The site addressed here, on a DUF3263 domain-containing protein from Rhodococcus, poses a mixed chemical problem. Aliphatic side chains lie among charged and polar groups on helices and loops, so a binder has to cover nonpolar surface without leaving those groups buried and unpaired. The binder is a nanobody (VHH).

Target sequence: MTREELDMLDFAVKWAPFGGGDEHILPEFGIFPAVFYRRLQRLLARHATVDDSVRLRLDELCTNKLAPAPTGRKRSYSRVRTARSSTSPARTR

Starting nanobody: QLQLVESGGGLVQAGGSMRLSCAASRNIDFYQLGWHRQAPGKQRELVAKILASLATYADSVKGRFTISRDNTKNTVYLQMNSLKVEDTAVYYCAAYDLNTSETYWGQGTQVTVSS

Structure prediction before any mutation:
């Protein structure tokens, strides 16, 4: 785990009770919120040392933030991707 | 390599409070820190752990105990409130190296809660 990965994890935990800290992401990390949440999701998948209950909560946050915005009439669930479950060891990004 | 020394244990009345400390021999930034306990005749169980600022608790202590860390002092704490006789155990500090996957343990401190 790198210093940047640790800092992203710490930021996400601090802001998760408030629905995320999206307006602070660009000033703090120099990246857009979508990039931040994709990287956070990958970091959570790579590091088994993150507690399962906290990982699950932050995965839900990432999934919500990466989902397409509602456009009025609801579409099918195919627009939401969850990082459900693969036990595949070969997943790298 | 990493040495951990617990302090702050002792005797306390049920309903009371106590704070445990664990001093590390080096910087703890890249460690997951934790507290475990072992009551007589029982297996050691996780009480709380902290990764960066992420705290996780056993159900039996949630809402009563708070883990925290001060990386500038290389120290991790366990604040124990609303203590119960069931909390009587030896409490161990643990550090898990996020880069090597090695685990380090302290020698433990006795906590005794009397009714």
């Amino acid at each position: 785990m790198t210093r940047e990965e640790l800092d992203m994890l710490d930021f996400a935990v601090k802001w998760a009770p408030f629905g995320g800290g999206d307006e602070h992401i660009l000033p703090e990390f120099g990246i857009f919120p979508a990039v931040f949440y994709r990287r956070l999701q990958r970091l959570l998948a790579r590091h088994a040392t993150v507690d399962d209950s906290v990982r699950l909560r932050l995965d839900e946050l990432c999934t919500n933030k990466l989902a397409p915005a509602p456009t009025g009439r609801k579409r099918s669930y195919s627009r939401v991707r969850t990082a459900r479950s693969s036990t595949s060891p070969a997943r790298t990004r | 390599q990493l040495q951990l020394v617990e302090s702050g244990g002792g005797l306390v009345q049920a309903g009371g409070s106590m704070r445990l400390s664990c001093a590390a021999s080096r910087n703890i930034d890249f460690y997951q820190l934790g507290w475990h306990r072992q009551a007589p005749g029982k297996q050691r169980e996780l009480v709380a752990k902290i990764l960066a600022s992420l705290a996780t608790y056993a159900d039996s202590v949630k809402g009563r105990f708070t883990i925290s860390r001060d990386n500038t002092k290389n120290t991790v704490y366990l604040q124990m409130n609303s203590l119960k006789v069931e909390d009587t155990a030896v409490y161990y500090c643990a550090a898990y190296d996020l880069n090597t996957s090695e685990t380090y343990w302290g020698q433990g401190t006795q906590v005794t809660v009397s009714s």

Numbering is sequential along each chain and follows no antibody scheme. Initially, the binder's CDR1 loop meets target Thr2, Arg3 and Leu6; CDR2 spans the helix around target Asp10 and the region around target Asp51; and CDR3 reaches target Met1 and Thr49. Each round makes one change to the best binder so far, called the reference. All structures and binding effects are computed, not measured.

## Round 1: p.Tyr96Lys

With p.Tyr96Lys, the binder is predicted to outperform the starting design. The CDR3 tyrosine rests against target Thr49. Lysine keeps that contact and adds a hydrogen bond to the Thr49 backbone, which plausibly outweighs the loss of packing between binder Leu98 and the same threonine. The change is carried forward.

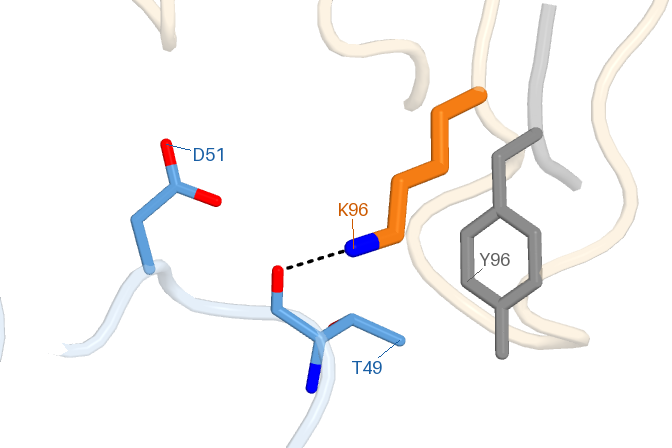
The p.Tyr96Lys change beside target Thr49 and Asp51, with the old side chain gray, the new one orange and target residues blue. Only one of the repeated predictions is pictured each time, with dashes for its possible hydrogen bonds; the text follows the consensus of the predictions, so the two can differ.

## Round 2: p.Ser53Ala

In the p.Ser53Ala variant, the modelled interaction is weakened. Ser53, in CDR2, hydrogen-bonds to target Asp10 through both side chain and backbone. The alanine variant cannot be placed reliably, probably because the hydroxyl that serves the carboxylate is gone. Serine stays.

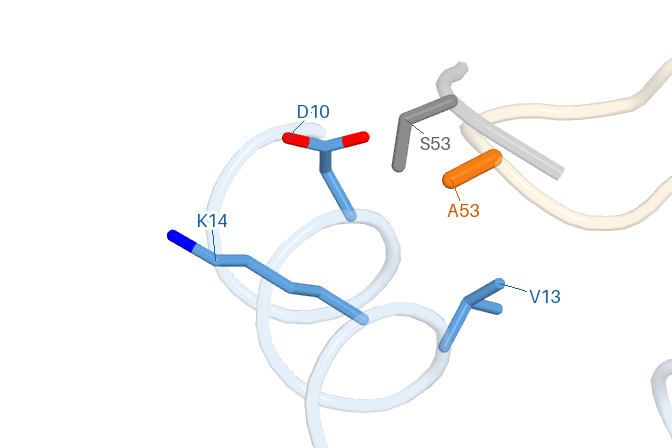
The p.Ser53Ala change with target Asp10, Val13 and Lys14.

## Round 3: p.Ser101Gly

Predicted affinity rises sharply with p.Ser101Gly. Either residue at this CDR3 position only grazes target Thr49, so local contacts do not explain the gain. Elsewhere, target Asp51 acquires a hydrogen bond from binder Gln32 and a salt bridge from binder Lys96, while binder Lys49 and Leu54 lose packing against target Asp51 and Val54, respectively. Glycine's backbone freedom may let the loop settle into a better arrangement. This variant becomes the reference.

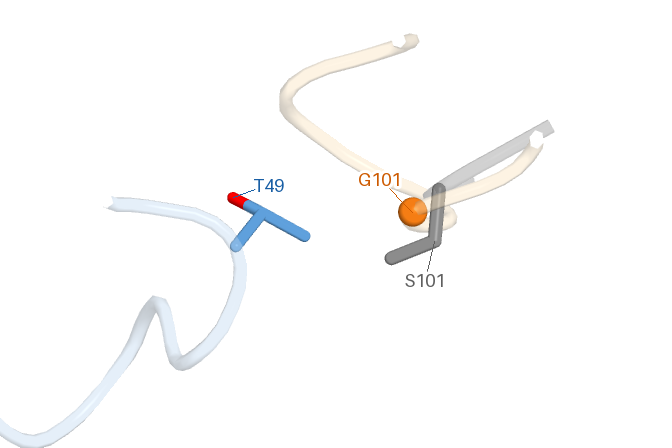
The p.Ser101Gly change with target Thr49.

## Round 4: p.Ala52Arg

With p.Ala52Arg, the binder is predicted to fall far short of the reference. The CDR2 alanine lies against target Asp10. Arginine adds a salt bridge there and reaches target Leu6, but it approaches the like-charged target Arg3, and binder Ser53 loses its hydrogen bonds to Asp10. These costs appear to exceed the value of the new ion pair, and the change is dropped.

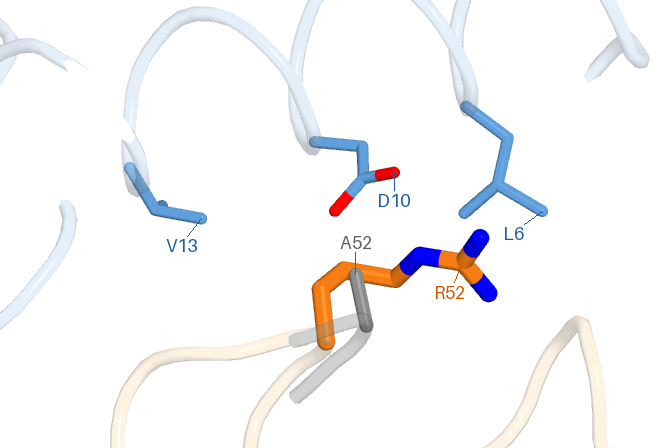
The p.Ala52Arg change with target Leu6, Asp10 and Val13.

## Round 5: p.Phe30Asp

In the p.Phe30Asp variant, the computed interaction is greatly weakened. The reference's CDR1 phenylalanine nestles against target Met1, Thr2, Arg3 and Leu6, whereas aspartate yields no dependable model of the complex. A small carboxylate, costly to strip of water, presumably cannot replace the ring.

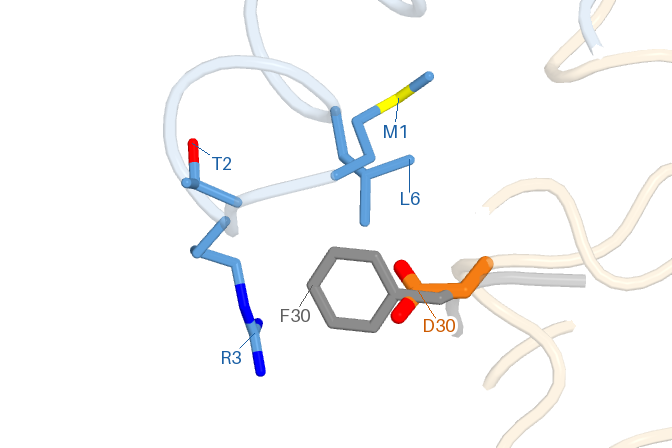
The p.Phe30Asp change with target Met1, Thr2, Arg3 and Leu6.

## Round 6: p.Leu98Glu

Predicted affinity drops steeply with p.Leu98Glu. Leu98, in CDR3, touches target Met1 and hydrogen-bonds through its backbone to target Thr49. The glutamate variant's binding geometry is uncertain, but a charge probably suits the nonpolar methionine poorly.

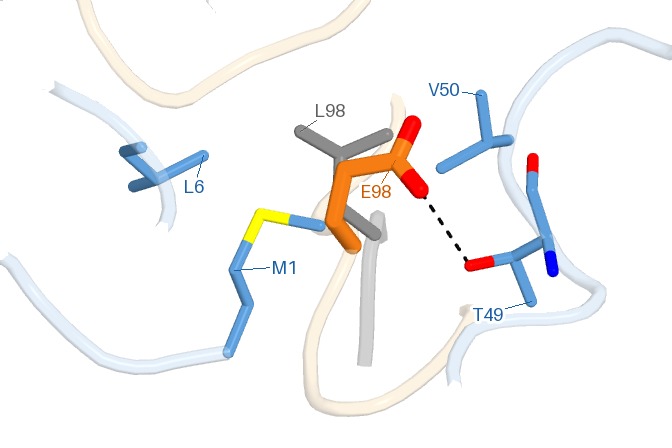
The p.Leu98Glu change with target Met1, Leu6, Thr49 and Val50.

## Round 7: p.Leu98Arg

The p.Leu98Arg binder is expected to underperform the reference by a wide margin. No trustworthy arrangement replaces leucine's contacts with target Met1 and Thr49. Since both signs of charge fare badly, the position seems to need nonpolar character. Leucine is retained.

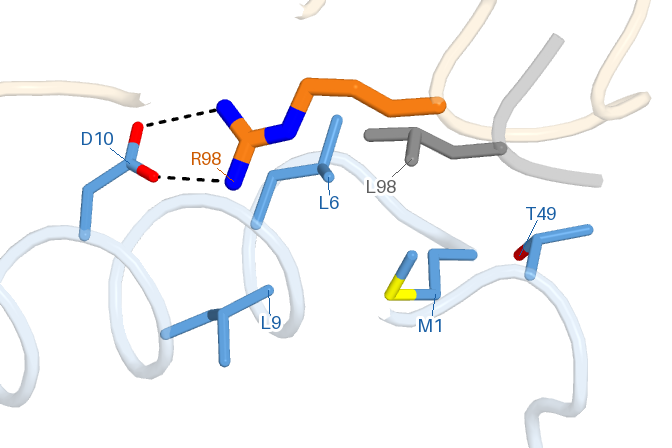
The p.Leu98Arg change with target Met1, Leu6, Leu9, Asp10 and Thr49.

## Round 8: p.Ser53Phe

In the p.Ser53Phe variant, the predicted interaction is much weaker. Phenylalanine cannot donate serine's side-chain hydrogen bond to target Asp10, and its bulk may crowd the helix. That would explain a larger loss than with alanine, although neither variant gives a reliable structure.

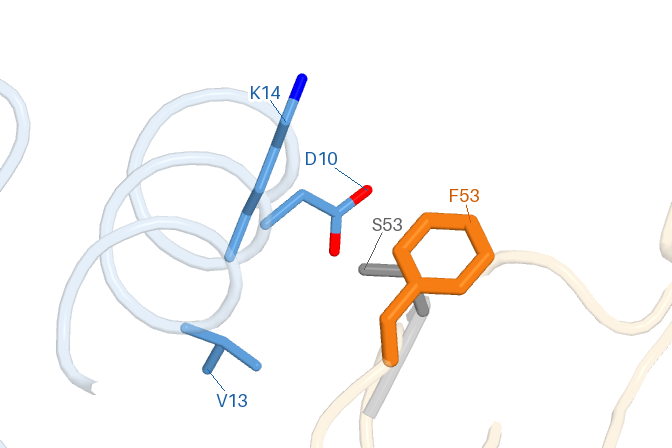
The p.Ser53Phe change with target Asp10, Val13 and Lys14.

## Round 9: p.Phe30Ile

Computed affinity falls sharply with p.Phe30Ile. The ring that covers target Met1 to Arg3 and Leu6 is removed, and the binder's placement becomes uncertain. Isoleucine is also nonpolar, so hydrophobicity alone appears insufficient.

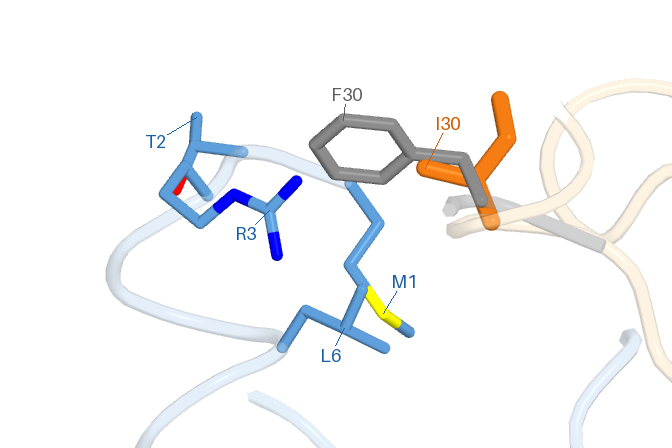
The p.Phe30Ile change with target Met1, Thr2, Arg3 and Leu6.

## Round 10: p.Phe30Gln

With p.Phe30Gln, the binder is predicted to trail the reference badly. Again no credible complex emerges. Glutamine's flexible, polar side chain is probably a poor substitute for a broad ring against the target's N-terminus, and phenylalanine stays.

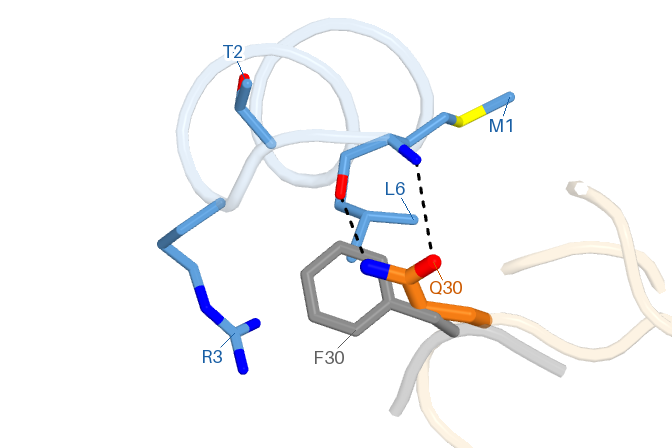
The p.Phe30Gln change with target Met1, Thr2, Arg3 and Leu6.

## Round 11: p.Ala52Val

In the p.Ala52Val variant, the modelled interaction is strengthened. Alanine in the reference contacts only target Asp10, while valine also reaches target Leu6. Unlike arginine, it brings no charge and leaves the hydrogen bonds of binder Ser53 intact, which suggests that modest nonpolar bulk fits this space. The change joins the reference.

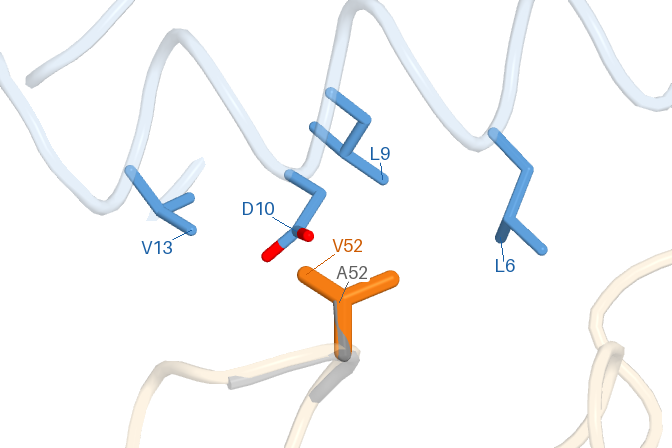
The p.Ala52Val change with target Leu6, Leu9, Asp10 and Val13.

## Round 12: p.Leu51Ser

Predicted affinity is far lower with p.Leu51Ser. The CDR2 leucine sits against target Leu9 and Val54, whereas serine merely brushes target Asp51 and Val54. Binder Gln32 and Lys96 lose their polar bonds to Asp51, and Lys96 its packing on target Thr49. New packing elsewhere, including binder Gln32 and Lys49 against Asp51, does not compensate. Leucine may both cover the nonpolar patch and position the neighboring polar network.

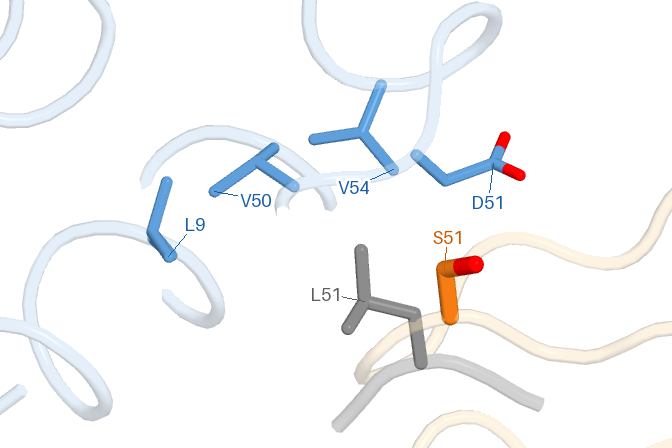
The p.Leu51Ser change with target Leu9, Val50, Asp51 and Val54.

## Round 13: p.Leu98Glu

Reassessed in the binder carrying Val52, p.Leu98Glu is predicted to perform far below the reference. Leucine's contacts with target Met1 and Thr49 again give way to an unresolved complex. Better CDR2 packing evidently does not offset this change in CDR3.

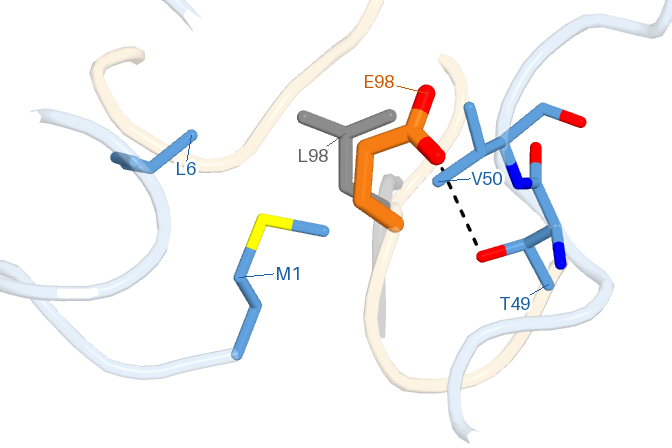
The p.Leu98Glu change with target Met1, Leu6, Thr49 and Val50.

## Round 14: p.Asn99Thr

In the p.Asn99Thr variant, the computed interaction is weakened. Both residues at this CDR3 position hydrogen-bond to the backbone of target Met1, so the contacts leave the difference unexplained. Asparagine is kept.

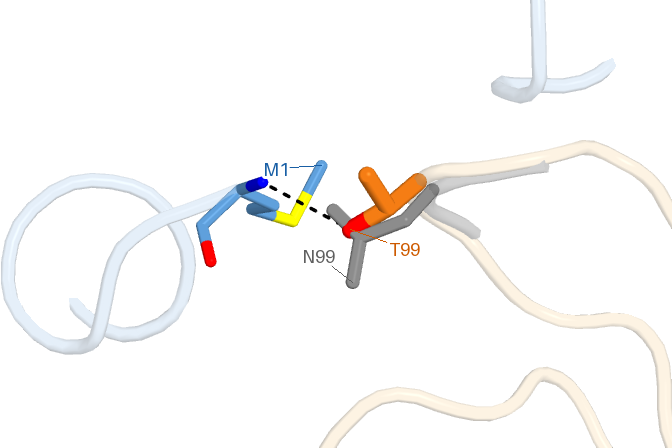
The p.Asn99Thr change with target Met1.

## Round 15: p.Leu98Gln

Expected affinity declines steeply with p.Leu98Gln. Glutamine preserves the backbone hydrogen bond to target Thr49 but loses contact with target Met1. Because glutamine is neutral, this points to lost nonpolar packing as a problem even without a charge.

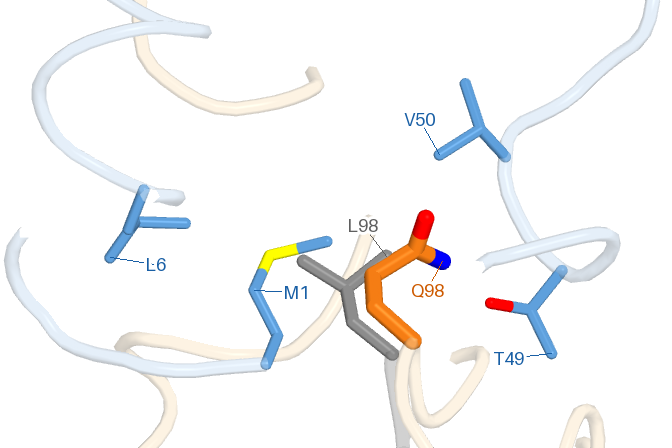
The p.Leu98Gln change with target Met1, Leu6, Thr49 and Val50.

## Round 16: p.Gln32Leu

The p.Gln32Leu binder is predicted to do much worse than the reference. The CDR1 glutamine hydrogen-bonds to target Asp51, while leucine makes no persistent target contact. The salt bridge from binder Lys96 to Asp51 also disappears, suggesting that these polar contacts support each other.

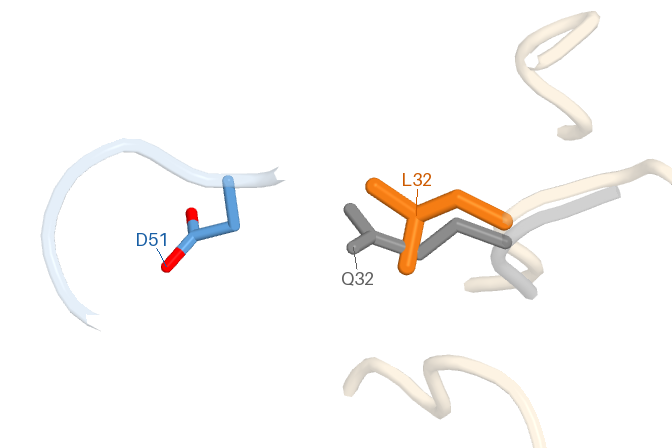
The p.Gln32Leu change with target Asp51.

## Round 17: p.Leu51Ile

In the p.Leu51Ile variant, the modelled interaction is weaker. Isoleucine keeps contact with target Val54 but trades target Leu9 for Asp51. Binder Gln32 now packs against Asp51 and shifts its hydrogen bonding from that side chain to the backbone of target Thr49 and Asp51, and binder Lys96 loses its salt bridge. The loss is milder than with serine, so nonpolar bulk seems to help, though branching also matters.

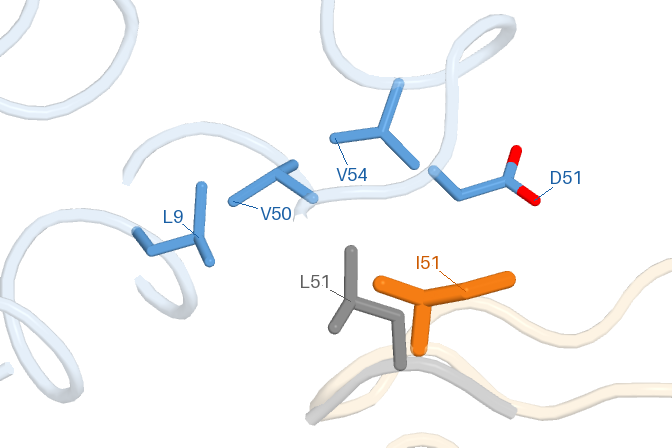
The p.Leu51Ile change with target Leu9, Val50, Asp51 and Val54.

## Round 18: p.Phe30Leu

Predicted affinity is greatly reduced by p.Phe30Leu. Of the ring's partners, leucine retains only target Leu6. Binder Leu98 also loses its packing against target Met1, which binder Asn99 takes up. The ring may therefore help organize the contacts around the target's N-terminus.

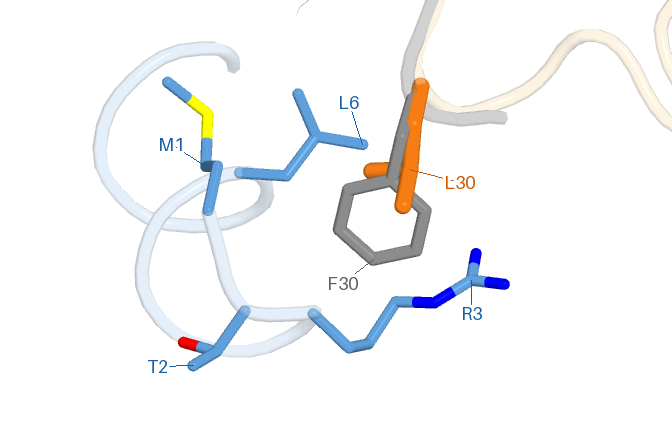
The p.Phe30Leu change with target Met1, Thr2, Arg3 and Leu6.

## Round 19: p.Leu98His

With p.Leu98His, the binder is predicted to lag far behind the reference. Where leucine engages target Met1 and Thr49, histidine gives no well-defined binding mode. Its polar ring probably matches the methionine poorly, and the reference stands.

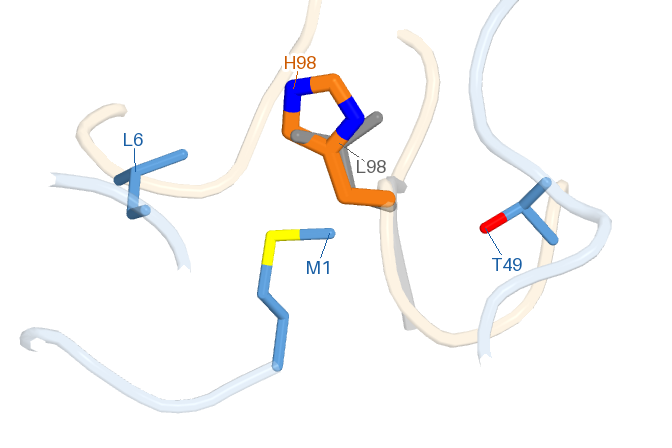
The p.Leu98His change with target Met1, Leu6 and Thr49.

## The resulting design

The best design carries p.Tyr96Lys, p.Ser101Gly and p.Ala52Val, and is predicted to bind far better than the start, through a confidently modelled interface.

Final nanobody: QLQLVESGGGLVQAGGSMRLSCAASRNIDFYQLGWHRQAPGKQRELVAKILVSLATYADSVKGRFTISRDNTKNTVYLQMNSLKVEDTAVYYCAAKDLNTGETYWGQGTQVTVSS

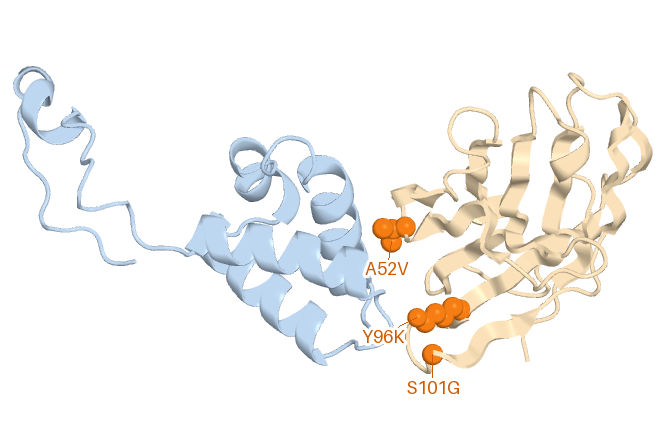
The whole final complex, with the target pale blue, the binder pale orange and side chains that differ from the start as orange spheres.

## What the predictions favor

On the target's nonpolar surfaces, the predictions favor closely matched shapes: an aromatic Phe30 against target Met1 to Arg3 and Leu6, Leu51 against target Leu9 and Val54, Leu98 against target Met1, and a compact Val52 against target Leu6 and Asp10.

They also favor polar partners for the target's carboxylates. Target Asp10 is best served by the small hydroxyl side chain of binder Ser53, and target Asp51 by the amide of binder Gln32 and the positive charge of binder Lys96. In CDR3, glycine is preferred to serine at 101, perhaps for flexibility, and asparagine to threonine at 99. Salt bridges from binder Asp29 to target Arg3 and from binder Lys49 to target Asp51, and packing of binder Leu54 on target Val13, complete the modelled interface but are not tested directly.

The predictions disfavor polar or charged residues at binder position 98, nonaromatic replacements at 30, serine or isoleucine at 51, and removal of the hydrogen-bond donors at 32 and 53. They also argue against a long cation at 52, whose new salt bridge comes at the expense of existing hydrogen bonds.